Antibody Fv mutations against a TrmB N-terminal domain-containing protein

The target was a transcription regulator TrmB N-terminal domain-containing protein, or possibly one domain of it. The site was a surface of helices and loops bordered by a short stretch of strand.

Target sequence: MKGKRIHVADTLISLGLGRPVARTLAYLNTVYEATSYELGTVTGLPQPEVSIVMRQLKEHDWINEREEKKQGKGRPYKIYTLKVGFKDIITQLENQQRNAVEEVQARIKRLKELGK

Starting Fv: VH: EVKLHQSGAELVNPGASVKISCKAPGYTKTRLIIEWVKQRPGHGLEWIGEINIYEGETNYNEKFKDKATFTADTSSNTAYMQLSSLTSDDSAVYYCAKSLTRYWGQGTTVTVSS VL: DIELTQSPSSMYASLGERVTITCKASQDIDGAVNWFQQKPGKSPKTLIYHFILLQDGVPSRFSGSGSGQDYSLIISSLEFEDMGIYYCLQGYYDTRTFGGGTKLELK

The predicted pose of the binder on its target:
Amino acid sequence: MKGKRIHVADTLISLGLGRPVARTLAYLNTVYEATSYELGTVTGLPQPEVSIVMRQLKEHDWINEREEKKQGKGRPYKIYTLKVGFKDIITQLENQQRNAVEEVQARIKRLKELGK
Amino acid sequence: EVKLHQSGAELVNPGASVKISCKAPGYTKTRLIIEWVKQRPGHGLEWIGEINIYEGETNYNEKFKDKATFTADTSSNTAYMQLSSLTSDDSAVYYCAKSLTRYWGQGTTVTVSS
Amino acid sequence: DIELTQSPSSMYASLGERVTITCKASQDIDGAVNWFQQKPGKSPKTLIYHFILLQDGVPSRFSGSGSGQDYSLIISSLEFEDMGIYYCLQGYYDTRTFGGGTKLELK
């Protein structure tokens, strides 16, 4: 039996997301918010890779980011939340897959016309 | 800090149904999964299942699929659990929780009269 | 159907003692373990989430460790307020599973 987060991540990968991004989204799907340290721990990613992943997610406009300072400890923490519903992310990925299939089919049709 | 607020204690007859509520803060409109947990005196904790408030998706522990029904009201950020065909084994404290049980409600005591 | 075997079921410890409570899963759970403390008549209080992460407001004498199937909650120096019942939870699989609990009492 596979864990729920693995099933979600595997499905996201099959829809075209990179593995680090898919694993991060799968975790964010289960929690309200997460720090960059938490994300690195859960996904097994070094902090620089976490930063790259979160930048990609922010470029998609799928996450919000804020900073928070705790109890006078030195560095602030970055905290991330999903900006959009997970169903909306899935719908966007489905549309991307549908468009890709349609584009391939159009290319095949053009090739068949050229072979005449 | 996130606070979950549950409805009050219930005293009910065997064979009846009861509906318990769990209200969560409405800080976002995108994602809120509420989980339900049962605790009988001296029996530890059992996970009943979960509902996504905004998308309506549910996931039930197989043990409770014929006992519990989850619903939600998105406008009030409230999750509901209905327990049916009550027996003395259903007498327990029921908790709601969120974020993989990181945050817990205060509990709702259900007592099924014998 | 994942079983969590929590050990011990009860224990006595002295103030200042290092206490270790263990939780063993029947399958690999990839660090998806939470630890809770429960006082009589109260809701569970989260101490540790995802096996190592300390919940805000929890004293630093609490820590978690583990990998694979084997996880531990550690109290580095027991204080009087630490008496209560401790539970682990696996959150890796579709059905969450709690350990049986550990009652911690002052010696």
């Amino acid at each position: 039996m596979k864990g729920k987060r693995i099933h979600v991540a595997d499905t996201l990968i099959s829809l075209g997301l990179g593995r680090p991004v898919a694993r991060t989204l799968a975790y964010l799907n289960t929690v309200y918010e997460a720090t960059s340290y938490e994300l690195g721990t859960v996904t097994g990613l070094p902090q620089p890779e976490v930063s790259i992943v979160m930048r990609q997610l922010k470029e998609h406009d799928w996450i919000n980011e804020r900073e928070e300072k705790k109890q006078g400890k030195g560095r602030p923490y970055k905290i991330y939340t999903l900006k959009v519903g997970f169903k909306d992310i899935i719908t966007q990925l489905e549309n991307q897959q549908r468009n890709a299939v349609e584009e391939v089919q159009a290319r095949i049709k053009r090739l068949k016309e050229l072979g005449k | 800090e996130v606070k979950l607020h549950q409805s009050g204690a219930e005293l009910v007859n065997p064979g009846a149904s009861v509906k318990i509520s769990c209200k969560a803060p409405g800080y976002t409109k995108t994602r809120l999964i509420i989980e339900w947990v049962k605790q009988r005196p001296g029996h530890g904790l059992e996970w009943i299942g979960e509902i996504n408030i905004y998308e309506g998706e549910t996931n039930y522990n197989e043990k409770f699929k014929d006992k519990a029904t989850f619903t939600a009201d998105t406008s009030s950020n409230t999750a509901y659990m209905q327990l049916s065909s009550l027996t003395s084994d259903d007498s327990a404290v029921y908790y709601c929780a969120k974020s993989l049980t990181r945050y817990w409600g205060q509990g709702t005591t259900v007592t099924v009269s014998s | 159907d994942i079983e969590l075997t929590q050990s011990p079921s009860s224990m006595y410890a002295s103030l200042g003692e290092r206490v270790t409570i263990t939780c063993k899963a029947s399958q690999d759970i990839d660090g998806a373990v939470n630890w809770f403390q429960q006082k009589p008549g109260k809701s569970p209080k989260t101490l540790i989430y995802h096996f190592i992460l300390l919940q805000d407001g929890v004293p630093s004498r609490f820590s978690g460790s583990g990998s694979g199937q084997d996880y531990s909650l550690i109290i580095s120096s027991l204080e009087f307020e630490d008496m209560g019942i401790y539970y682990c939870l696996q959150g890796y699989y579709d059905t969450r599973t709690f350990g049986g609990g550990t009652k911690l009492e002052l010696k």

All structures and binding effects described here were computed, and none was measured. Residues are numbered sequentially along each chain, not by an antibody scheme. Each variant was built from and compared with the baseline, the best design up to that point.

Variant 1. Heavy-chain T30W with light-chain D94Q lowered predicted affinity. Where threonine had only grazed target Leu82, tryptophan hydrogen-bonded to its backbone and lay along Leu82 to Gly85. However, light-chain Gln94 lost a marginal contact with target Lys4, and polar bonds to target Asn29 and Lys70 disappeared elsewhere, possibly outweighing the gain.

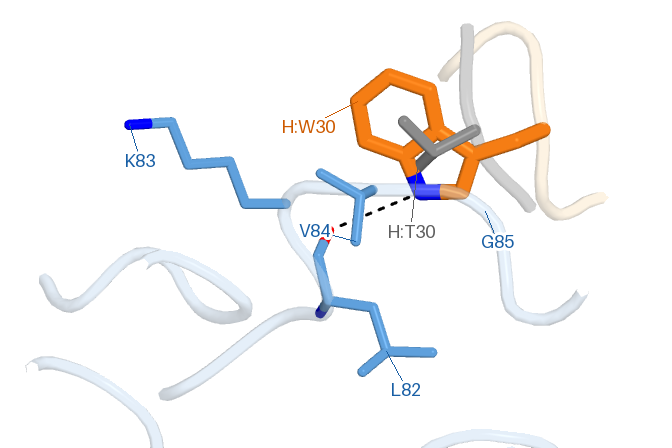
Heavy-chain T30W, with the old side chain gray, the new one orange and target Leu82 to Gly85 blue. Here and below, any dashes link polar atoms that lie close in one sampled model; only those that persist from model to model count as bonds in the text.

Variant 2. Heavy-chain S99D with light-chain Y92F ranked higher and became the baseline. Heavy-chain Asp99 kept serine's hydrogen bond to the target Tyr32 backbone and added packing against Val31 and Tyr32. Light-chain Phe92 still met target Gly3 and Ile6, suggesting that this contact needed no hydroxyl.

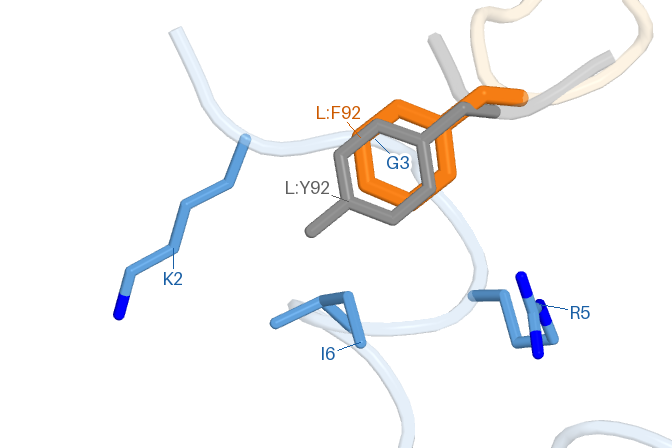
Light-chain Y92F beside target Lys2, Gly3, Arg5 and Ile6.

Variant 3. Heavy-chain R31Q and light-chain D94E gave a better predicted binder, and both were kept. Heavy-chain Gln31 held the target Asn29 backbone but lost arginine's bond to its side chain, while light-chain Glu94 left target Lys4. The benefit may have been indirect, since heavy-chain Glu55 and light-chain Phe92 gained hydrogen bonds with target Lys87 and Lys4, respectively.

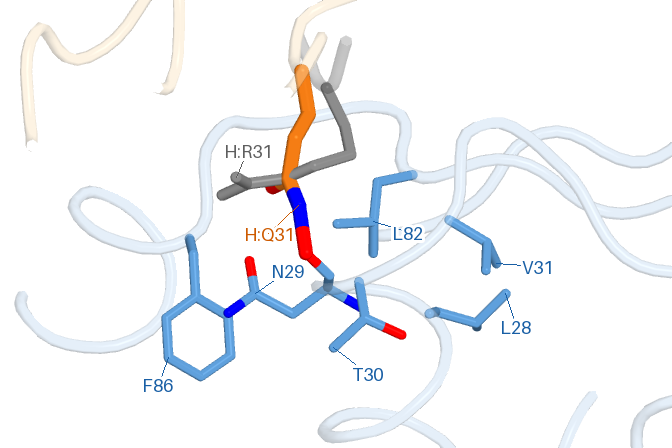
Heavy-chain R31Q near target Asn29, Leu82 and Phe86.

Variant 4. With heavy-chain T28D and light-chain V33L and G91N, predicted affinity was higher, and all three were carried forward. None of the old residues had held a steady contact. Heavy-chain Asp28 now rested against target Tyr32, and the light-chain Asn91 backbone hydrogen-bonded to target Arg5. Light-chain Leu33 stayed outside the interface.

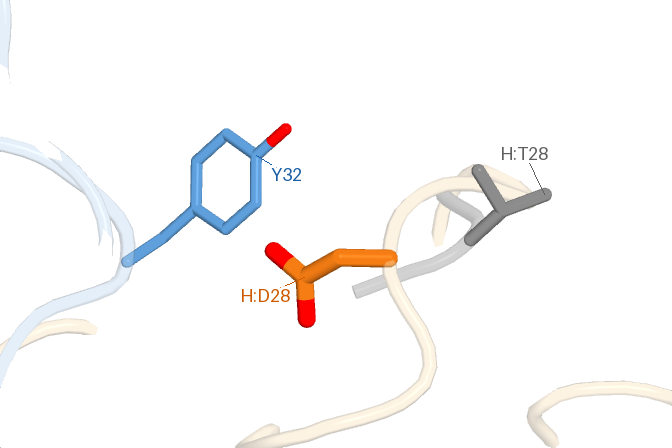
Heavy-chain T28D beside target Tyr32.

Variant 5. Heavy-chain T30W and D99E with light-chain H50V ranked lower. Heavy-chain Thr30 had by now been hydrogen-bonding to the target Leu82 backbone and touching Lys83 and Val84, whereas tryptophan kept only Lys83. The smaller light-chain Val50 reached target Val42 but no longer Thr41. Heavy-chain Glu99 reproduced aspartate's contacts.

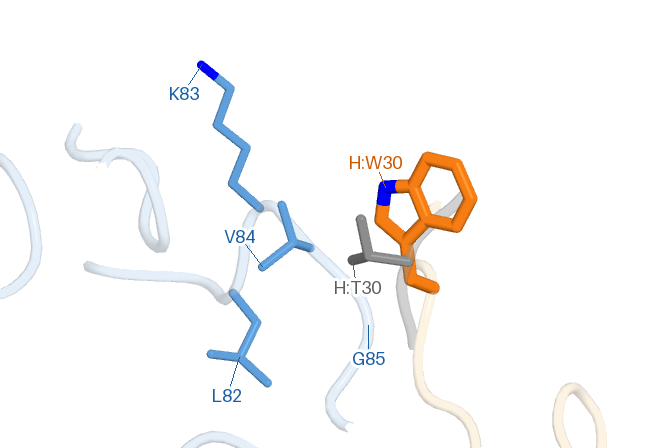
Heavy-chain T30W alongside target Leu82 to Gly85.

Variant 6. Heavy-chain T30A with light-chain R96Y was expected to help, and the pair joined the baseline. Alanine retained only the target Val84 contact, but nearby heavy-chain Val2 and Asp28 gained interactions with target Tyr32, and heavy-chain Lys29 reached target Thr81. A smaller residue may have let the loop settle. Light-chain Tyr96 brushed target Arg5, where arginine had made no lasting contact.

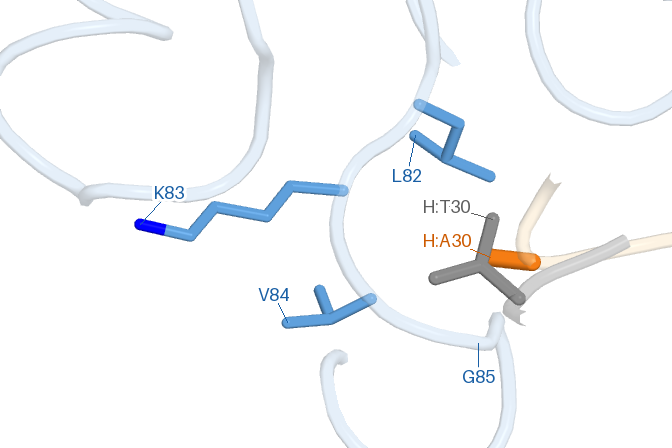
Heavy-chain T30A near target Leu82 to Gly85.

Variant 7. Heavy-chain K29S and E57D left predicted affinity about level, so the baseline stood. Serine preserved lysine's packing against target Tyr32 and Thr81 and added a hydrogen bond to the Tyr32 backbone, but heavy-chain Val2 and Tyr27 stopped packing there. The shorter heavy-chain Asp57 traded a salt bridge with target Lys4 for one with Lys87.

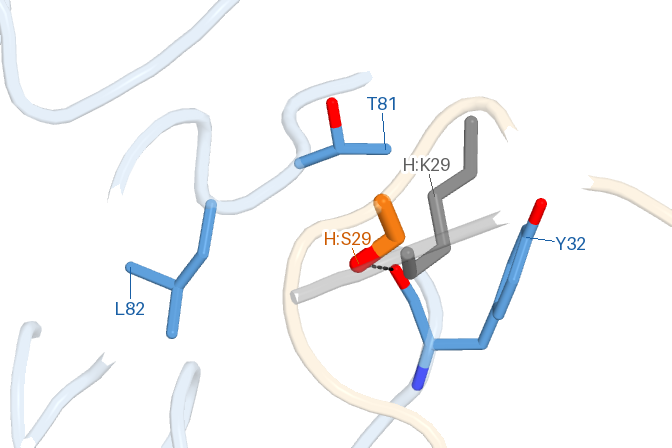
Heavy-chain K29S with target Tyr32, Thr81 and Leu82.

Variant 8. Light-chain D56L and Y96F ranked about the same and were not adopted. Neither residue at position 56 steadily engaged the target, and phenylalanine gave up only tyrosine's faint contact with target Arg5. Elsewhere, a salt bridge to target Glu38 vanished while one to Arg23 appeared, perhaps offsetting it.

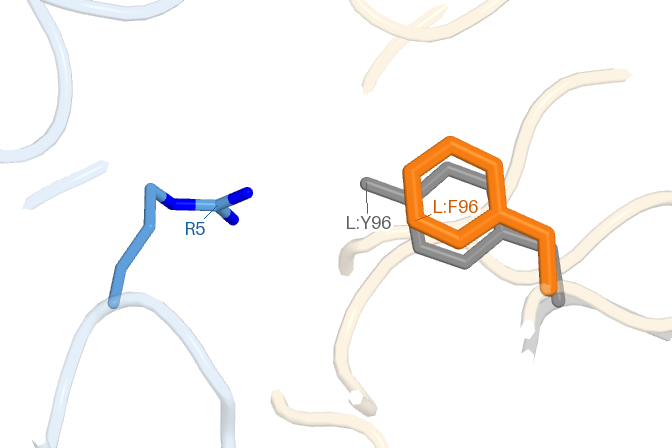
Light-chain Y96F near target Arg5.

Variant 9. Heavy-chain K29S and Q31R with light-chain E94D produced a comparable predicted binder, leaving the baseline in place. Heavy-chain Ser29 and Arg31 added hydrogen bonds to the backbones of target Tyr32 and Asn29, while light-chain Asp94 lost glutamate's contacts with target Met1. Reversing variant 3 thus had no evident cost alongside the serine.

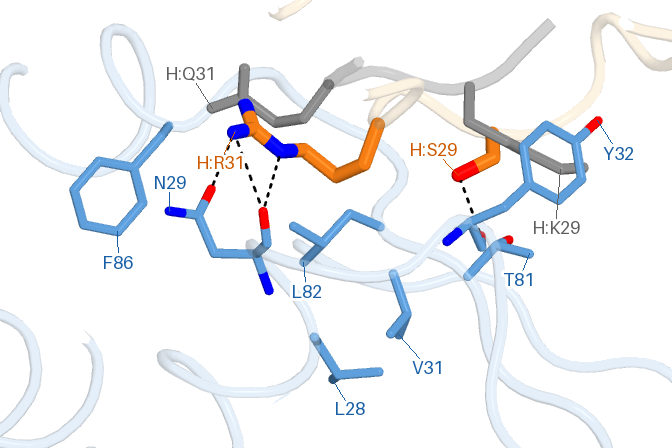
Heavy-chain Q31R and K29S near target Asn29, Tyr32, Thr81 and Leu82.

Variant 10. Heavy-chain Y27L with light-chain Y49P and L53Y made a far poorer predicted binder. Heavy-chain Leu27 still touched target Tyr32, but the light-chain positions lost their packing on the target helix bearing Tyr37, Glu38 and Thr41. Proline, which lacks a backbone NH, may also have distorted the framework.

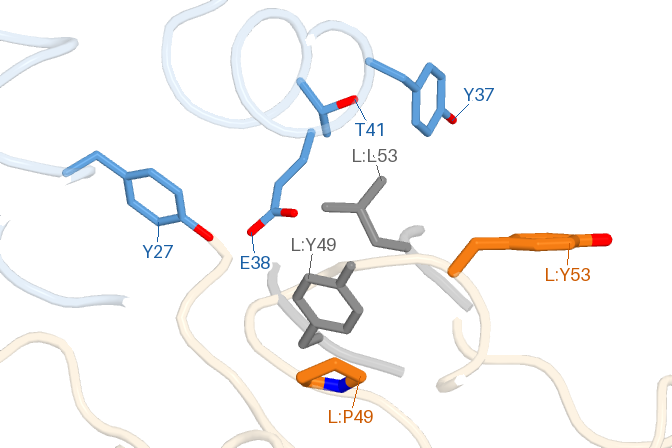
Light-chain L53Y and Y49P with target Tyr37, Glu38 and Thr41.

Variant 11. For heavy-chain L100V with light-chain F92Y and Y93D, predicted affinity was much lower. Leucine had spanned target Arg5, Tyr27 and Thr30, but the shorter valine reached only Thr30. Light-chain Asp93 replaced aromatic packing against target Lys2 with glancing contacts. Extra hydrogen bonding from light-chain Tyr92 to the target backbone apparently did not compensate.

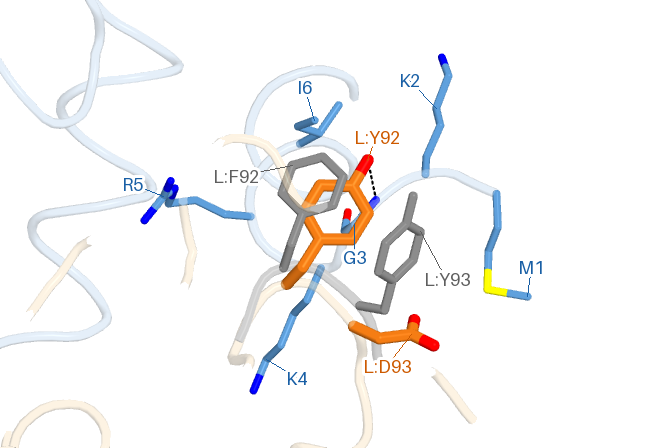
Light-chain F92Y and Y93D along target Met1 to Ile6.

Variant 12. Together, heavy-chain E57W and L100I were expected to hurt. Tryptophan removed the salt bridge to target Lys4 and found no steady partner. Isoleucine kept target Thr30 but exchanged Arg5 and Tyr27 for Val31, suggesting that branching mattered even at equal size.

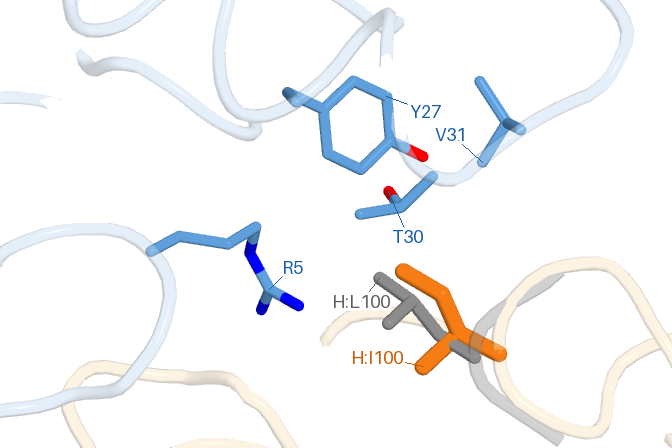
Heavy-chain L100I among target Arg5, Tyr27, Thr30 and Val31.

Variant 13. Heavy-chain D28Y with light-chain F92P ranked lower. Tyrosine leaned on target Tyr32 in place of aspartate's hydrogen bond. Proline merely skimmed target Arg5, losing phenylalanine's packing against Lys2 and Ile6 and its backbone bond with Gly3, plausibly because it both removed the aromatic ring and constrained the loop.

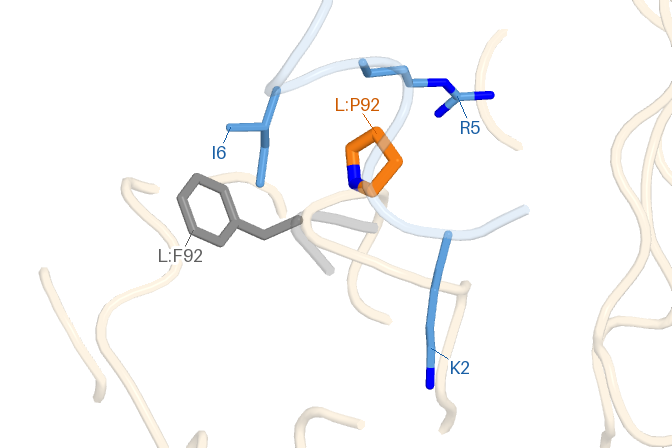
Light-chain F92P near target Lys2, Arg5 and Ile6.

Variant 14. Combining heavy-chain A30Y with light-chain Y49W and Y96R gave a poorer predicted binder. Heavy-chain Tyr30 met target Lys83 instead of Val84, and the target Tyr32 contacts gained in variant 6 disappeared, consistent with bulk displacing the loop. Light-chain Trp49 preserved packing against target Glu38, while light-chain Arg96 lost the slight touch on target Arg5.

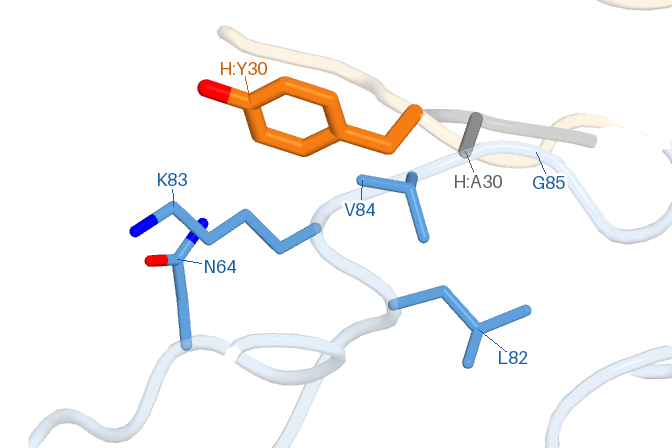
Heavy-chain A30Y near target Asn64 and Leu82 to Gly85.

Variant 15. Heavy-chain K29S with light-chain N91T and E94D was expected to make little difference and was not retained. Serine again bonded to the target Tyr32 backbone. Light-chain Thr91 and Asp94 lost the hydrogen bonds to target Arg5 and Met1, so those bonds were probably either dispensable or compensated.

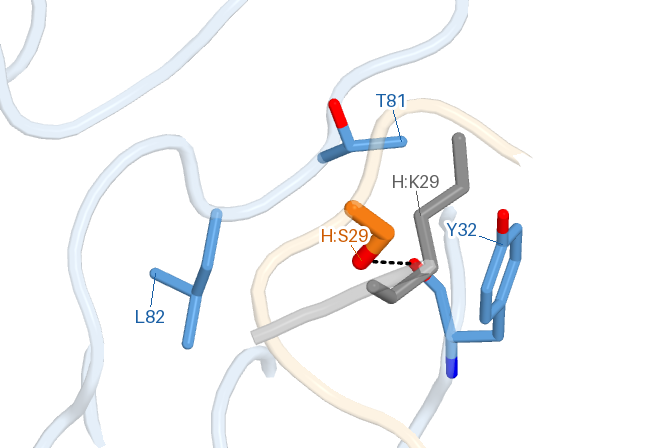
Heavy-chain K29S beside target Tyr32, Thr81 and Leu82.

Variant 16. Heavy-chain Y27Q and light-chain L53E lowered predicted affinity. Glutamine stayed against target Tyr32, although neighboring contacts to it were lost. Glutamate swapped leucine's packing across target Tyr37, Glu38 and Thr41 for a hydrogen bond to Thr41, and its charge may have been unwelcome near Glu38.

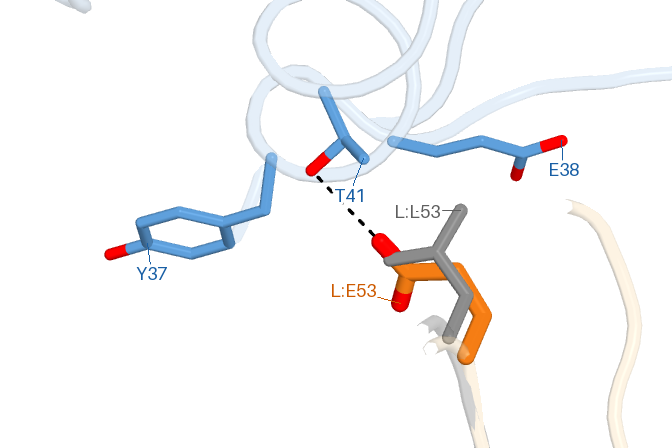
Light-chain L53E facing target Tyr37, Glu38 and Thr41.

Variant 17. The heavy-chain pair D99E and L100K ranked lower. Glutamate again matched aspartate's contacts, whereas lysine kept target Thr30 but lost Arg5 and Tyr27, perhaps repelled by the arginine. Light-chain Asn91 also lost its hydrogen bonds to target Arg5.

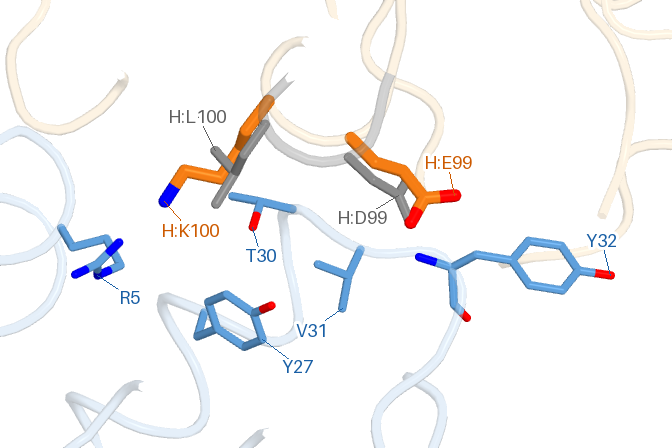
Heavy-chain D99E and L100K with target Arg5, Tyr27 and Thr30 to Tyr32.

The best design overall was variant 6, which ranked far higher than the start. It carried heavy-chain T28D, T30A, R31Q and S99D, and light-chain V33L, G91N, Y92F, D94E and R96Y. Its interface was predicted with confidence.

Final Fv: VH: EVKLHQSGAELVNPGASVKISCKAPGYDKAQLIIEWVKQRPGHGLEWIGEINIYEGETNYNEKFKDKATFTADTSSNTAYMQLSSLTSDDSAVYYCAKDLTRYWGQGTTVTVSS VL: DIELTQSPSSMYASLGERVTITCKASQDIDGALNWFQQKPGKSPKTLIYHFILLQDGVPSRFSGSGSGQDYSLIISSLEFEDMGIYYCLQNFYETYTFGGGTKLELK

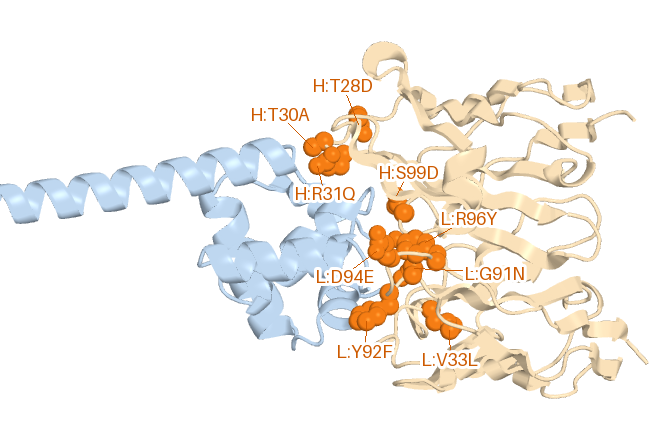
The final complex, with the target pale blue, the binder pale orange and mutated side chains as orange spheres.

Because mutations always came in groups, preferences at single positions remained inferences. In the heavy chain, the predictions favored surrounding target Tyr32 with an aromatic residue at 27 and hydrogen-bonding aspartates at 28 and 99. They also favored a small residue at 30 and leucine at 100, where it reached target Arg5, Tyr27 and Thr30. Heavy-chain Gln31, Glu55 and Glu57 supplied polar partners for target Asn29, Lys87 and Lys4.

In the light chain, the predictions favored Tyr49, His50 and Leu53 against the target helix from Tyr37 to Val42, and aromatic Phe92 and Tyr93 against the target's N-terminus. They argued against bulky aromatics at heavy-chain 30, valine, isoleucine or lysine at heavy-chain 100, proline at light-chain 49 or 92, and acids in place of the packing residues at light-chain 53 and 93.